Designing a minibinder for the molybdopterin synthase catalytic subunit

The target is the catalytic subunit of molybdopterin synthase, from bacteria.

Target sequence: MFEIVNQKINTDAVIESVATPEAGAISTFIGVTRNFTGDLDVDYLNYEAYDDMAIKMMQKIGDMALEKYDIRKISIVHRIGKVKIKEASVVIAVSSSHRKPAIEACHYAIDTLKELVPIWKKEFLASGEQKWIANRSEVH
Starting binder design: NRKEIELKIKELIEKLKEASGGKIDEDEAKRMFKMYVERLEAIEDEERFANTAKQIISGLKEELQ

A model of the two together, with the target as the first chain:
Amino acid sequence: MFEIVNQKINTDAVIESVATPEAGAISTFIGVTRNFTGDLDVDYLNYEAYDDMAIKMMQKIGDMALEKYDIRKISIVHRIGKVKIKEASVVIAVSSSHRKPAIEACHYAIDTLKELVPIWKKEFLASGEQKWIANRSEVH
Amino acid sequence: NRKEIELKIKELIEKLKEASGGKIDEDEAKRMFKMYVERLEAIEDEERFANTAKQIISGLKEELQ
Repeated sequence: MFEIVNQKINTDAVIESVATPEAGAISTFIGVTRNFTGDLDVDYLNYEAYDDMAIKMMQKIGDMALEKYDIRKISIVHRIGKVKIKEASVVIAVSSSHRKPAIEACHYAIDTLKELVPIWKKEFLASGEQKWIANRSEVH
Repeated sequence: NRKEIELKIKELIEKLKEASGGKIDEDEAKRMFKMYVERLEAIEDEERFANTAKQIISGLKEELQ
């Protein structure tokens, strides 16, 4: 499952999409909206994407994860449009026989998504100010 | 070098805007370019930079086909 959605992500459906009888582990990443960025109070976010390319790139990330890690399934769903505080913007689920490959592939997938996928966001601050933010890889 | 790679990405995004039939406007093209430049410039390791840039360029080229 590799999707761009314009409404609340069904997290349970994403997790179920990677469940198989052979998988003993599922790892999940949920990116949620915080009420701050640096010293600034955030009211909500608005995500934009180039949808066709974003879906193809998320699918490519899934293919690379399957090649690199001993996992069974991976799903990536990203939300566009308005995302409120505490709501999810992205859900990744990865299943594998054992926990370590699932956790590592999930980490790989979110980092790679933030590098490659044409999704960006605008922060709407509590002050009423607005600014565009690129998604970035976080250094670990 | 990094500047040559960034210019190539700019070129491909401009071509994508032109081919989009209005789906991508000038402001969206600028945001997409700025986004990719900021992501790439955050990568210190040259091998990681090159691999990431190659994948971005490949994705842009596939959209142009």

Nothing here has been tested in the laboratory: the structures, and every effect on binding, are a model's predictions.

1. Does the binder bind the target better with I24Y and I43K together? The template, meaning the best design so far, is here the starting design. Its Ile24 lies in a loop and packs against the target's Tyr50. Ile43, in another loop, makes only slight contact with the target's Glu115.
Result: No, the prediction is much worse. The model no longer settles on a trustworthy interface, so there are no new contacts to read. Tyrosine is bulkier than isoleucine and lysine adds a charge, but the two mutations come together and neither can be singled out. The template stays as it is.

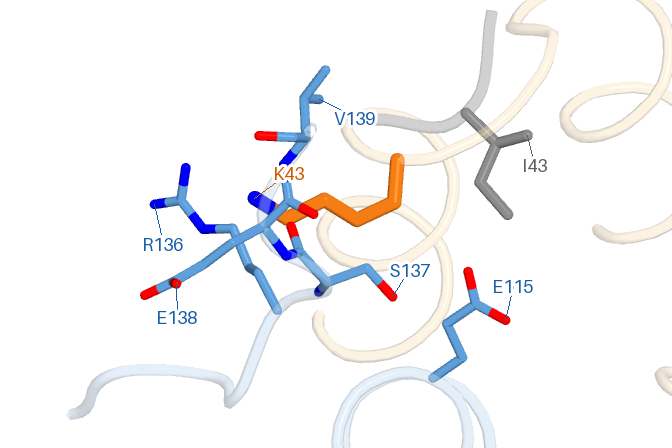
Close-up of I43K laid onto the earlier design's pose, with the old side chain gray, the new one orange and target residues including Glu115 and Arg136 blue. These views use one predicted model apiece and draw its polar contacts as dashes; only those that persist from model to model count as bonds in the text.

2. Tell me whether E63L affects how the binder binds the target. Glu63 is in helix 3 of the binder. It packs on the target's Tyr50 and Met53, forms a salt bridge with Lys56, and also lies near Asp52, which carries the same negative charge.
Result: It seems to: binding is predicted to weaken. Leu63 packs on Asp52, Met53 and Lys56, but it has no charge with which to hold the lysine. Losing that salt bridge probably costs more than the greasy contact returns. The template keeps Glu63.

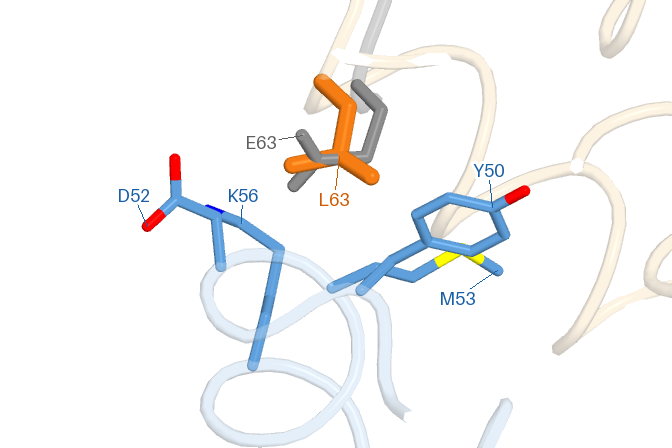
Close-up of E63L, with target residues Tyr50, Asp52, Met53 and Lys56.

3. Tell me whether the R39E variant gains or loses affinity for the target. Arg39, in helix 2, uses its side chain to hydrogen-bond to the target's backbone at Lys114, Glu115, Val117, Ile119 and Asn135. It also packs on Lys114, Glu115 and Asn135.
Result: It loses affinity, and by a wide margin, according to the model. No dependable pose remains. The mutation swaps a positive charge for a negative one beside the target's Glu115, so repulsion is a likely part of the trouble, along with the loss of arginine's hydrogen bonds. Arg39 stays in the template.

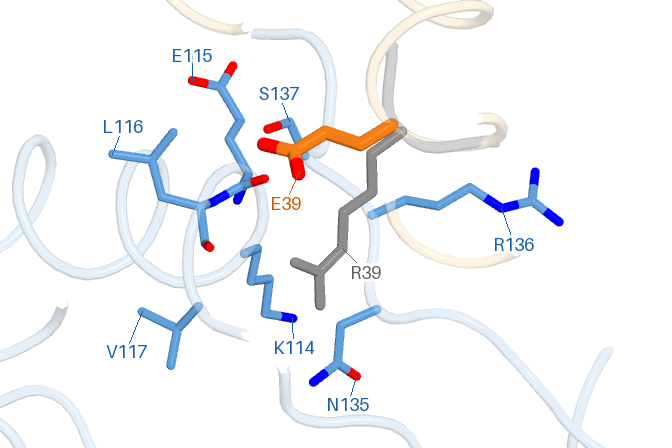
Close-up of R39E laid onto the earlier design's pose, with target residues including Lys114, Glu115, Val117 and Asn135.

4. Say we engineered E63D into the binder. Gain, loss, or no real change in binding? The template's Glu63 still packs on the target's Tyr50 and Met53 and pairs with Lys56. Aspartate carries the same charge on a side chain one carbon shorter.
Result: Loss, the model predicts. Asp63 keeps the packing and the salt bridge, and even hydrogen-bonds to Tyr50. Elsewhere, the binder's Met32 shifts its packing from Met53 to Tyr50. These contacts do not clearly explain the drop; perhaps the shorter side chain fits less well. The mutation is not carried forward.

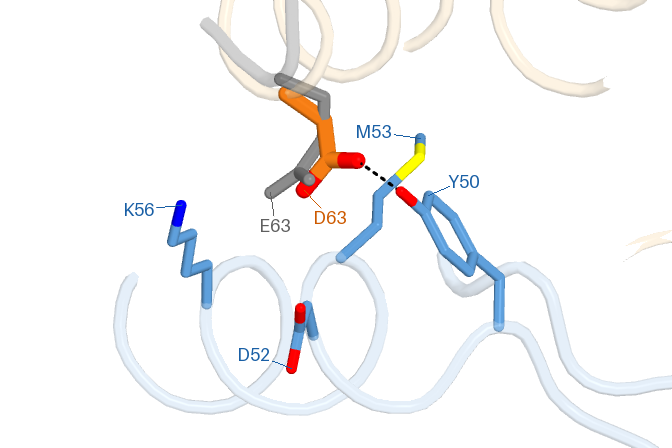
Close-up of E63D, with target residues Tyr50, Asp52, Met53 and Lys56.

5. Is I56T tolerated without loss of affinity? Ile56, in helix 3 of the binder, lies at the margin of the interface, making light contact with the target's Met53, Glu115 and Leu116.
Result: No, some affinity is predicted to be lost. The model gives no reliable placement for this variant, so its contacts cannot be compared. Threonine is smaller in its greasy surface and more polar than isoleucine, which may suit a spot near Met53 and Leu116 less well. Ile56 remains.

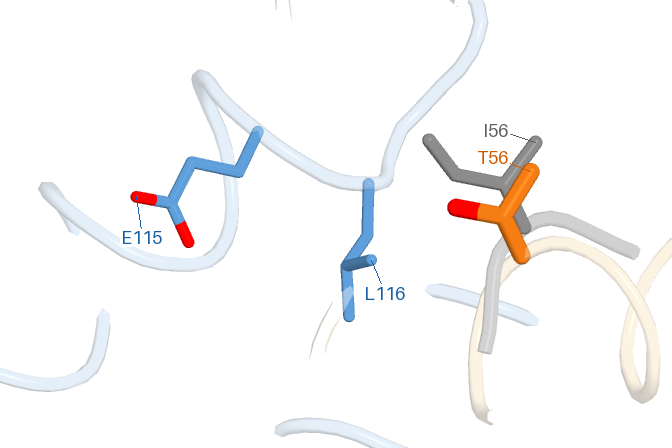
Close-up of I56T, with target residues Glu115 and Leu116.

6. In a hypothetical where the template acquires S58D, which direction would binding move? Ser58 is in helix 3, and its only link to the target is a faint contact with Lys60.
Result: Probably nowhere; the prediction stays flat. Asp58 makes no lasting contact with the target. Its negative charge could in principle attract Lys60, but no salt bridge appears in the model, which fits the lack of any benefit. With nothing gained, the template keeps Ser58.

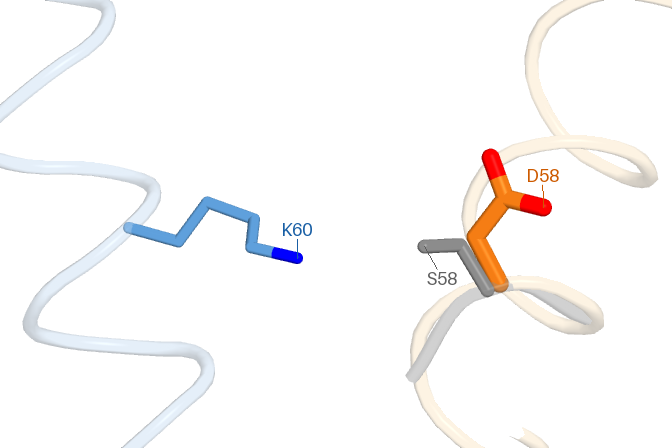
Close-up of S58D, with target residue Lys60.

7. Does the binder bind the target better with I56L? This returns to Ile56 in helix 3, with its light contacts to the target's Met53, Glu115 and Leu116. Leucine is just as greasy and has the same number of atoms, but it branches at a different point.
Result: No, the prediction is worse. Leu56 keeps only a slight contact with Leu116. Nearby, the binder's Thr52 now packs on Glu115, while Met32 loses its packing on Trp120. Since size and polarity barely change, side-chain shape may be what matters here. Ile56 stays.

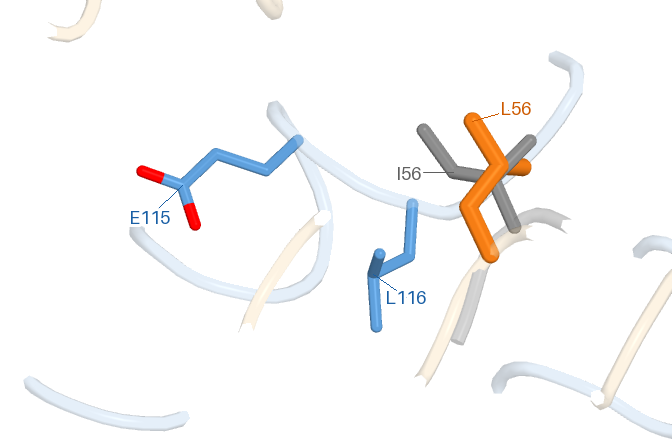
Close-up of I56L, with target residues Glu115 and Leu116.

8. Tell me whether L60P affects how the binder binds the target. Leu60 sits in helix 3 and packs on the target's Met53, one greasy side chain against another.
Result: It seems to: binding is predicted to weaken severely. The model finds no pose it can stand behind. Proline cannot supply the backbone hydrogen bond that a helix normally uses, so the mutation probably disturbs helix 3 itself as well as removing leucine's packing. The template is unchanged.

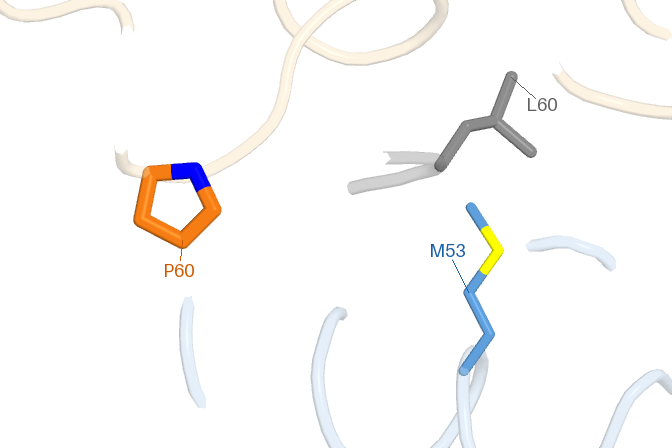
Close-up of L60P laid onto the earlier design's pose, with target residue Met53.

9. Tell me whether the R39D variant gains or loses affinity for the target. Arg39 in helix 2 is the residue whose side chain hydrogen-bonds to the target's backbone at Lys114, Glu115, Val117, Ile119 and Asn135, and packs on three of those residues.
Result: It loses affinity, with a large predicted drop. Again the interface cannot be modelled with confidence. Aspartate is both short and negatively charged, so it probably cannot reach as arginine does, and it would sit poorly beside Glu115. Arg39 is retained.

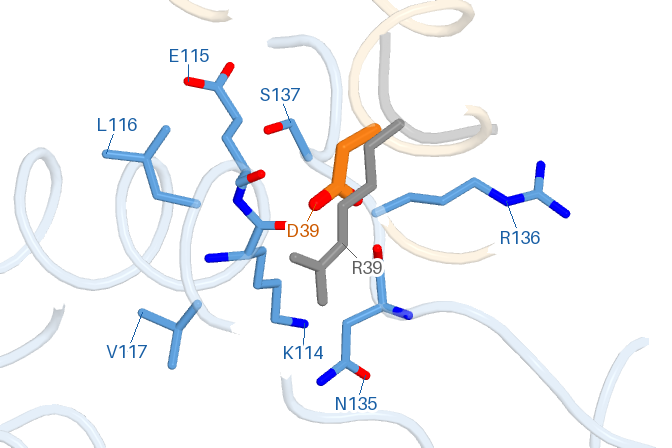
Close-up of R39D laid onto the earlier design's pose, with target residues including Lys114, Glu115, Val117 and Asn135.

10. Say we engineered L16V into the binder. Gain, loss, or no real change in binding? Leu16 is in helix 1 and packs on the target's Tyr50. Valine is also greasy but slightly smaller.
Result: Gain, in the model's estimate. Val16 still packs on Tyr50, while the binder's Met32 gives up its packing on Met53. The listed contacts do not account for the improvement; a smaller side chain may simply fit better against the tyrosine. L16V is carried forward, and the template now has Val16.

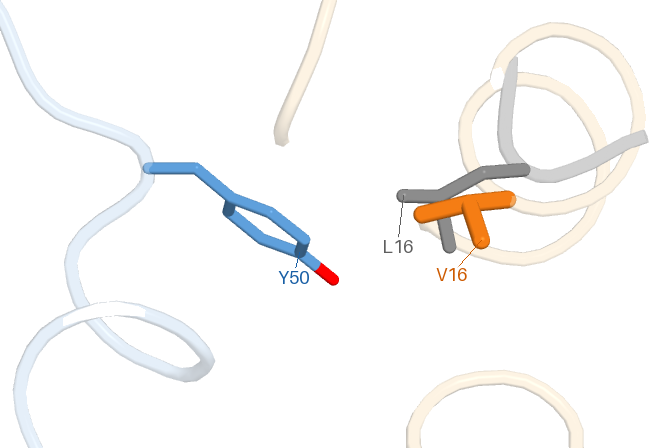
Close-up of L16V, with target residue Tyr50.

11. Is the pair A42D and E63Q tolerated without loss of affinity? Ala42, in helix 2, has no lasting contact with the target. Glu63, in helix 3, now hydrogen-bonds to Tyr50, packs on Tyr50 and Met53, and forms its salt bridge with Lys56.
Result: No, much affinity is predicted to be lost, and the model has no firm pose to offer. Glutamine is close to glutamate in size but uncharged, so it cannot keep the salt bridge with Lys56. That may contribute, yet A42D arrives at the same time and the blame cannot be divided. Neither mutation is kept.

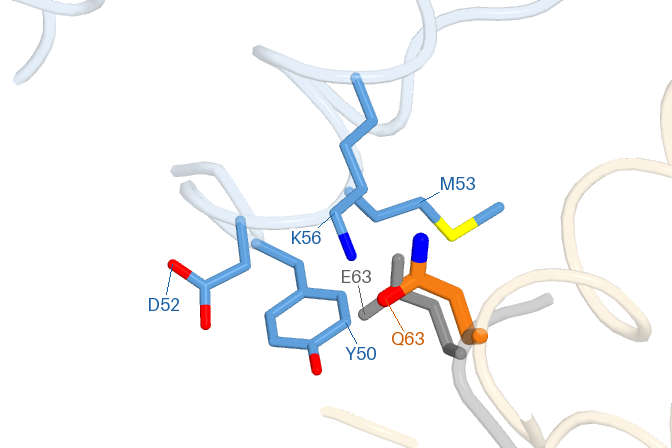
Close-up of E63Q, with target residues Tyr50, Asp52, Met53 and Lys56.

12. In a hypothetical where the template acquires Y36R, which direction would binding move? Tyr36, in helix 2, hydrogen-bonds through its side chain to the backbone of the target's Leu116 and packs on Leu116 and Pro118.
Result: Downward, most likely, and a long way. The predicted interface is no longer reliable. Arginine can form hydrogen bonds, but it lacks the aromatic ring and brings a charge to a greasy patch, which probably suits Leu116 and Pro118 badly. Tyr36 stays.

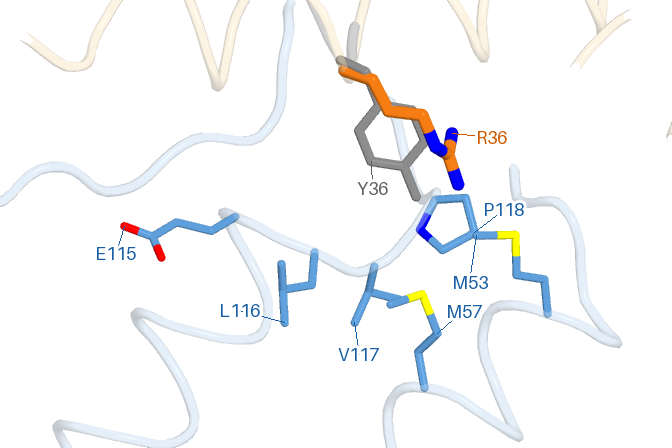
Close-up of Y36R laid onto the earlier design's pose, with target residues including Leu116 and Pro118.

13. Does the binder bind the target better with R48Y? Arg48 is in helix 3, where its positive charge forms a salt bridge with the target's Glu115.
Result: No, the prediction is far worse. Tyr48 keeps no more than a slight contact with Glu115. A neutral ring cannot replace the attraction between opposite charges, and that loss is the likeliest reason for the fall. The template holds on to Arg48.

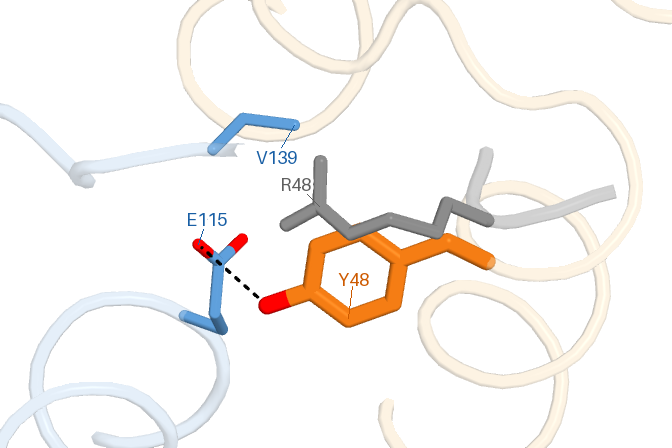
Close-up of R48Y, with target residues Glu115 and Val139.

14. Tell me whether R39Y affects how the binder binds the target. In the current template, Arg39 of helix 2 hydrogen-bonds to the target's backbone at Lys114, Glu115, Val117 and Ile119, and packs on Lys114 and Glu115.
Result: It seems to: binding is predicted to weaken greatly, with no pose worth trusting. Tyrosine is large and can hydrogen-bond, but it has no positive charge to set beside Glu115 and fewer groups to share among several backbone partners. Arg39 remains.

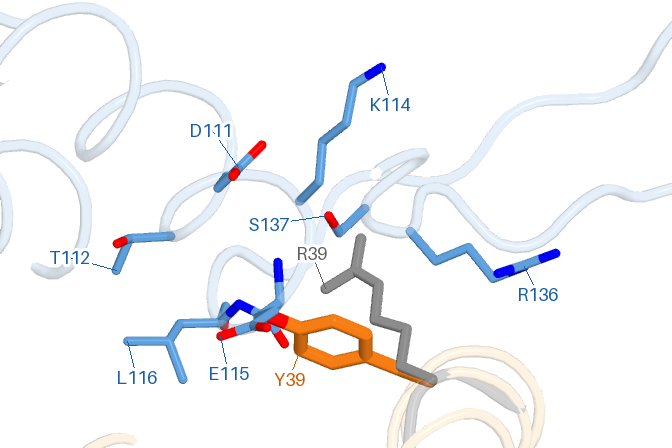
Close-up of R39Y laid onto the earlier design's pose, with target residues including Lys114, Glu115 and Leu116.

15. Tell me whether the E38A variant gains or loses affinity for the target. Glu38 is in helix 2. In the current template it has no lasting contact with the target, and alanine would remove its charge and most of its side chain.
Result: It gains affinity, by the model's reckoning. Ala38 packs on the target's Arg136. A small, uncharged residue may let the two surfaces sit closer here, though a single new contact is thin evidence. E38A is carried forward, joining Val16 in the template.

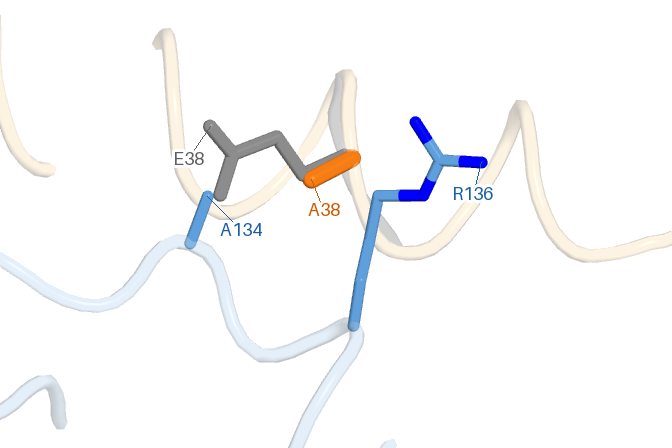
Close-up of E38A, with target residues Ala134 and Arg136.

16. Say we engineered R39W and G59K into the binder. Gain, loss, or no real change in binding? Arg39, in helix 2, still holds the target's backbone from Lys114 to Ile119 through hydrogen bonds. Gly59, in helix 3, only grazes the target's Met53.
Result: Loss, and a large one, the model predicts. No credible interface emerges. Tryptophan lacks arginine's charge and most of its hydrogen-bonding capacity, which probably hurts, but G59K may contribute too and the pair does not separate them. The template keeps both original residues.

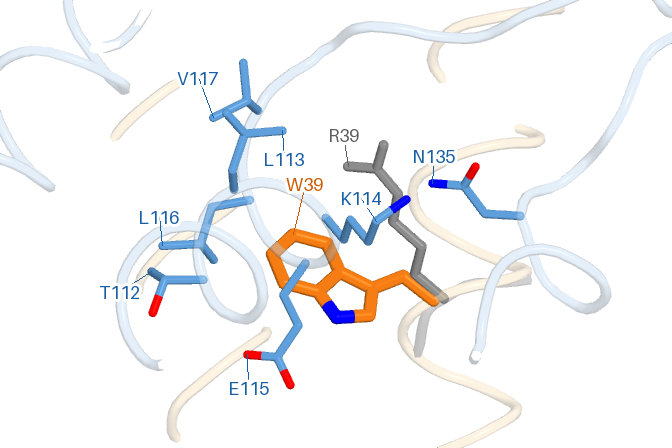
Close-up of R39W laid onto the earlier design's pose, with target residues including Lys114, Glu115 and Val117.

17. Is L7Q tolerated without loss of affinity? Leu7 lies in helix 1 and has no lasting contact with the target.
Result: Yes, tolerated, with predicted affinity unchanged. Gln7 makes no lasting contact either. A swap from greasy to polar probably matters little to binding at a position that does not meet the target. The mutation brings no gain, so Leu7 stays in the template.

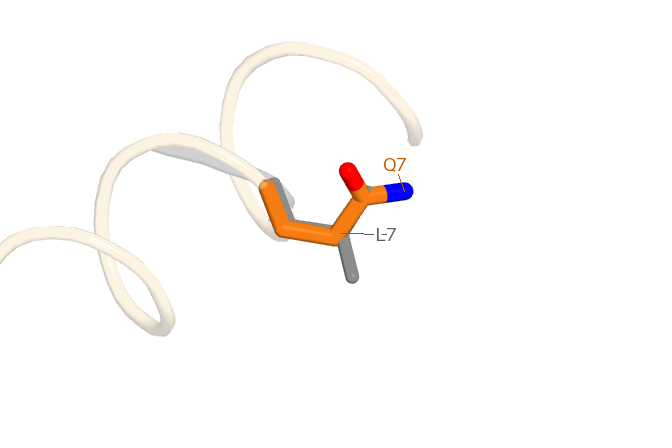
Close-up of L7Q, where no target residue is close enough to be drawn.

18. In a hypothetical where the template acquires R48K and T52V, which direction would binding move? Both positions are in helix 3. Arg48 forms a salt bridge with the target's Glu115, and Thr52 lightly touches Glu115 and Leu116.
Result: Upward, most likely. Lys48 preserves the salt bridge, and Val52 now packs on Glu115. Keeping the positive charge while adding greasy surface next to it is a plausible reason, but the mutations come as a pair and their shares are unknown. Both are carried forward.

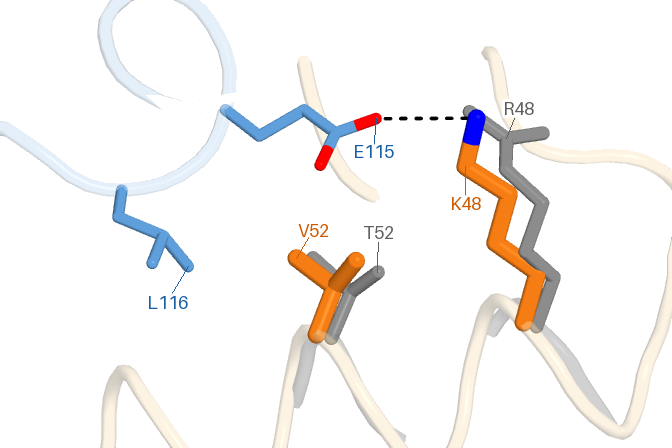
Close-up of T52V and R48K, with target residues Glu115 and Leu116.

This last template is the best design overall. It carries L16V, E38A, R48K and T52V, and is predicted to bind far better than the starting design, through an interface the model places with confidence.

Final binder design: NRKEIELKIKELIEKVKEASGGKIDEDEAKRMFKMYVARLEAIEDEEKFANVAKQIISGLKEELQ

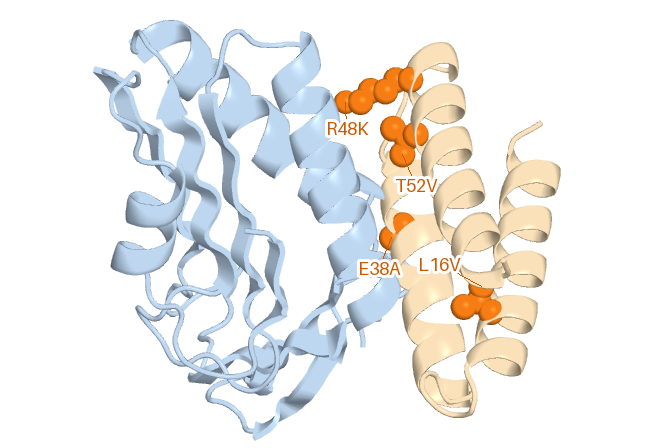
The whole final complex, with the target pale blue, the binder pale orange, and the side chains that differ from the start shown as orange spheres.

What does this target want from a binder? The predictions favor, above all, an arginine at position 39, whose side chain holds the target's backbone around Lys114 to Ile119. Glutamate, aspartate and tyrosine each fail there, as does tryptophan when paired with G59K. Position 48 wants a positive charge facing Glu115: arginine and lysine both form the salt bridge, and tyrosine does not. Position 63 favors glutamate, which pairs with Lys56; leucine and even the shorter aspartate are predicted to be worse, while the case against glutamine is clouded by A42D.

Greasy and aromatic side chains serve the rest of the surface. Tyr36 suits Leu116 and Pro118, and arginine is a poor substitute. Valine at 16 is favored over leucine against Tyr50, and Leu60 packs on Met53, where proline should be avoided. Isoleucine at 56 is preferred to threonine or leucine. Valine at 52 looks promising beside Glu115, though it is tested only together with R48K. Alanine at 38 is favored over glutamate. Arg31, Met32 and Met35 meet the target around Trp120 in the final model, but no mutation tests them.

Positions 7 and 58 appear tolerant, so changes there are unlikely to buy much. The predictions advise against losing the positive charges that face Glu115, or breaking helix 3.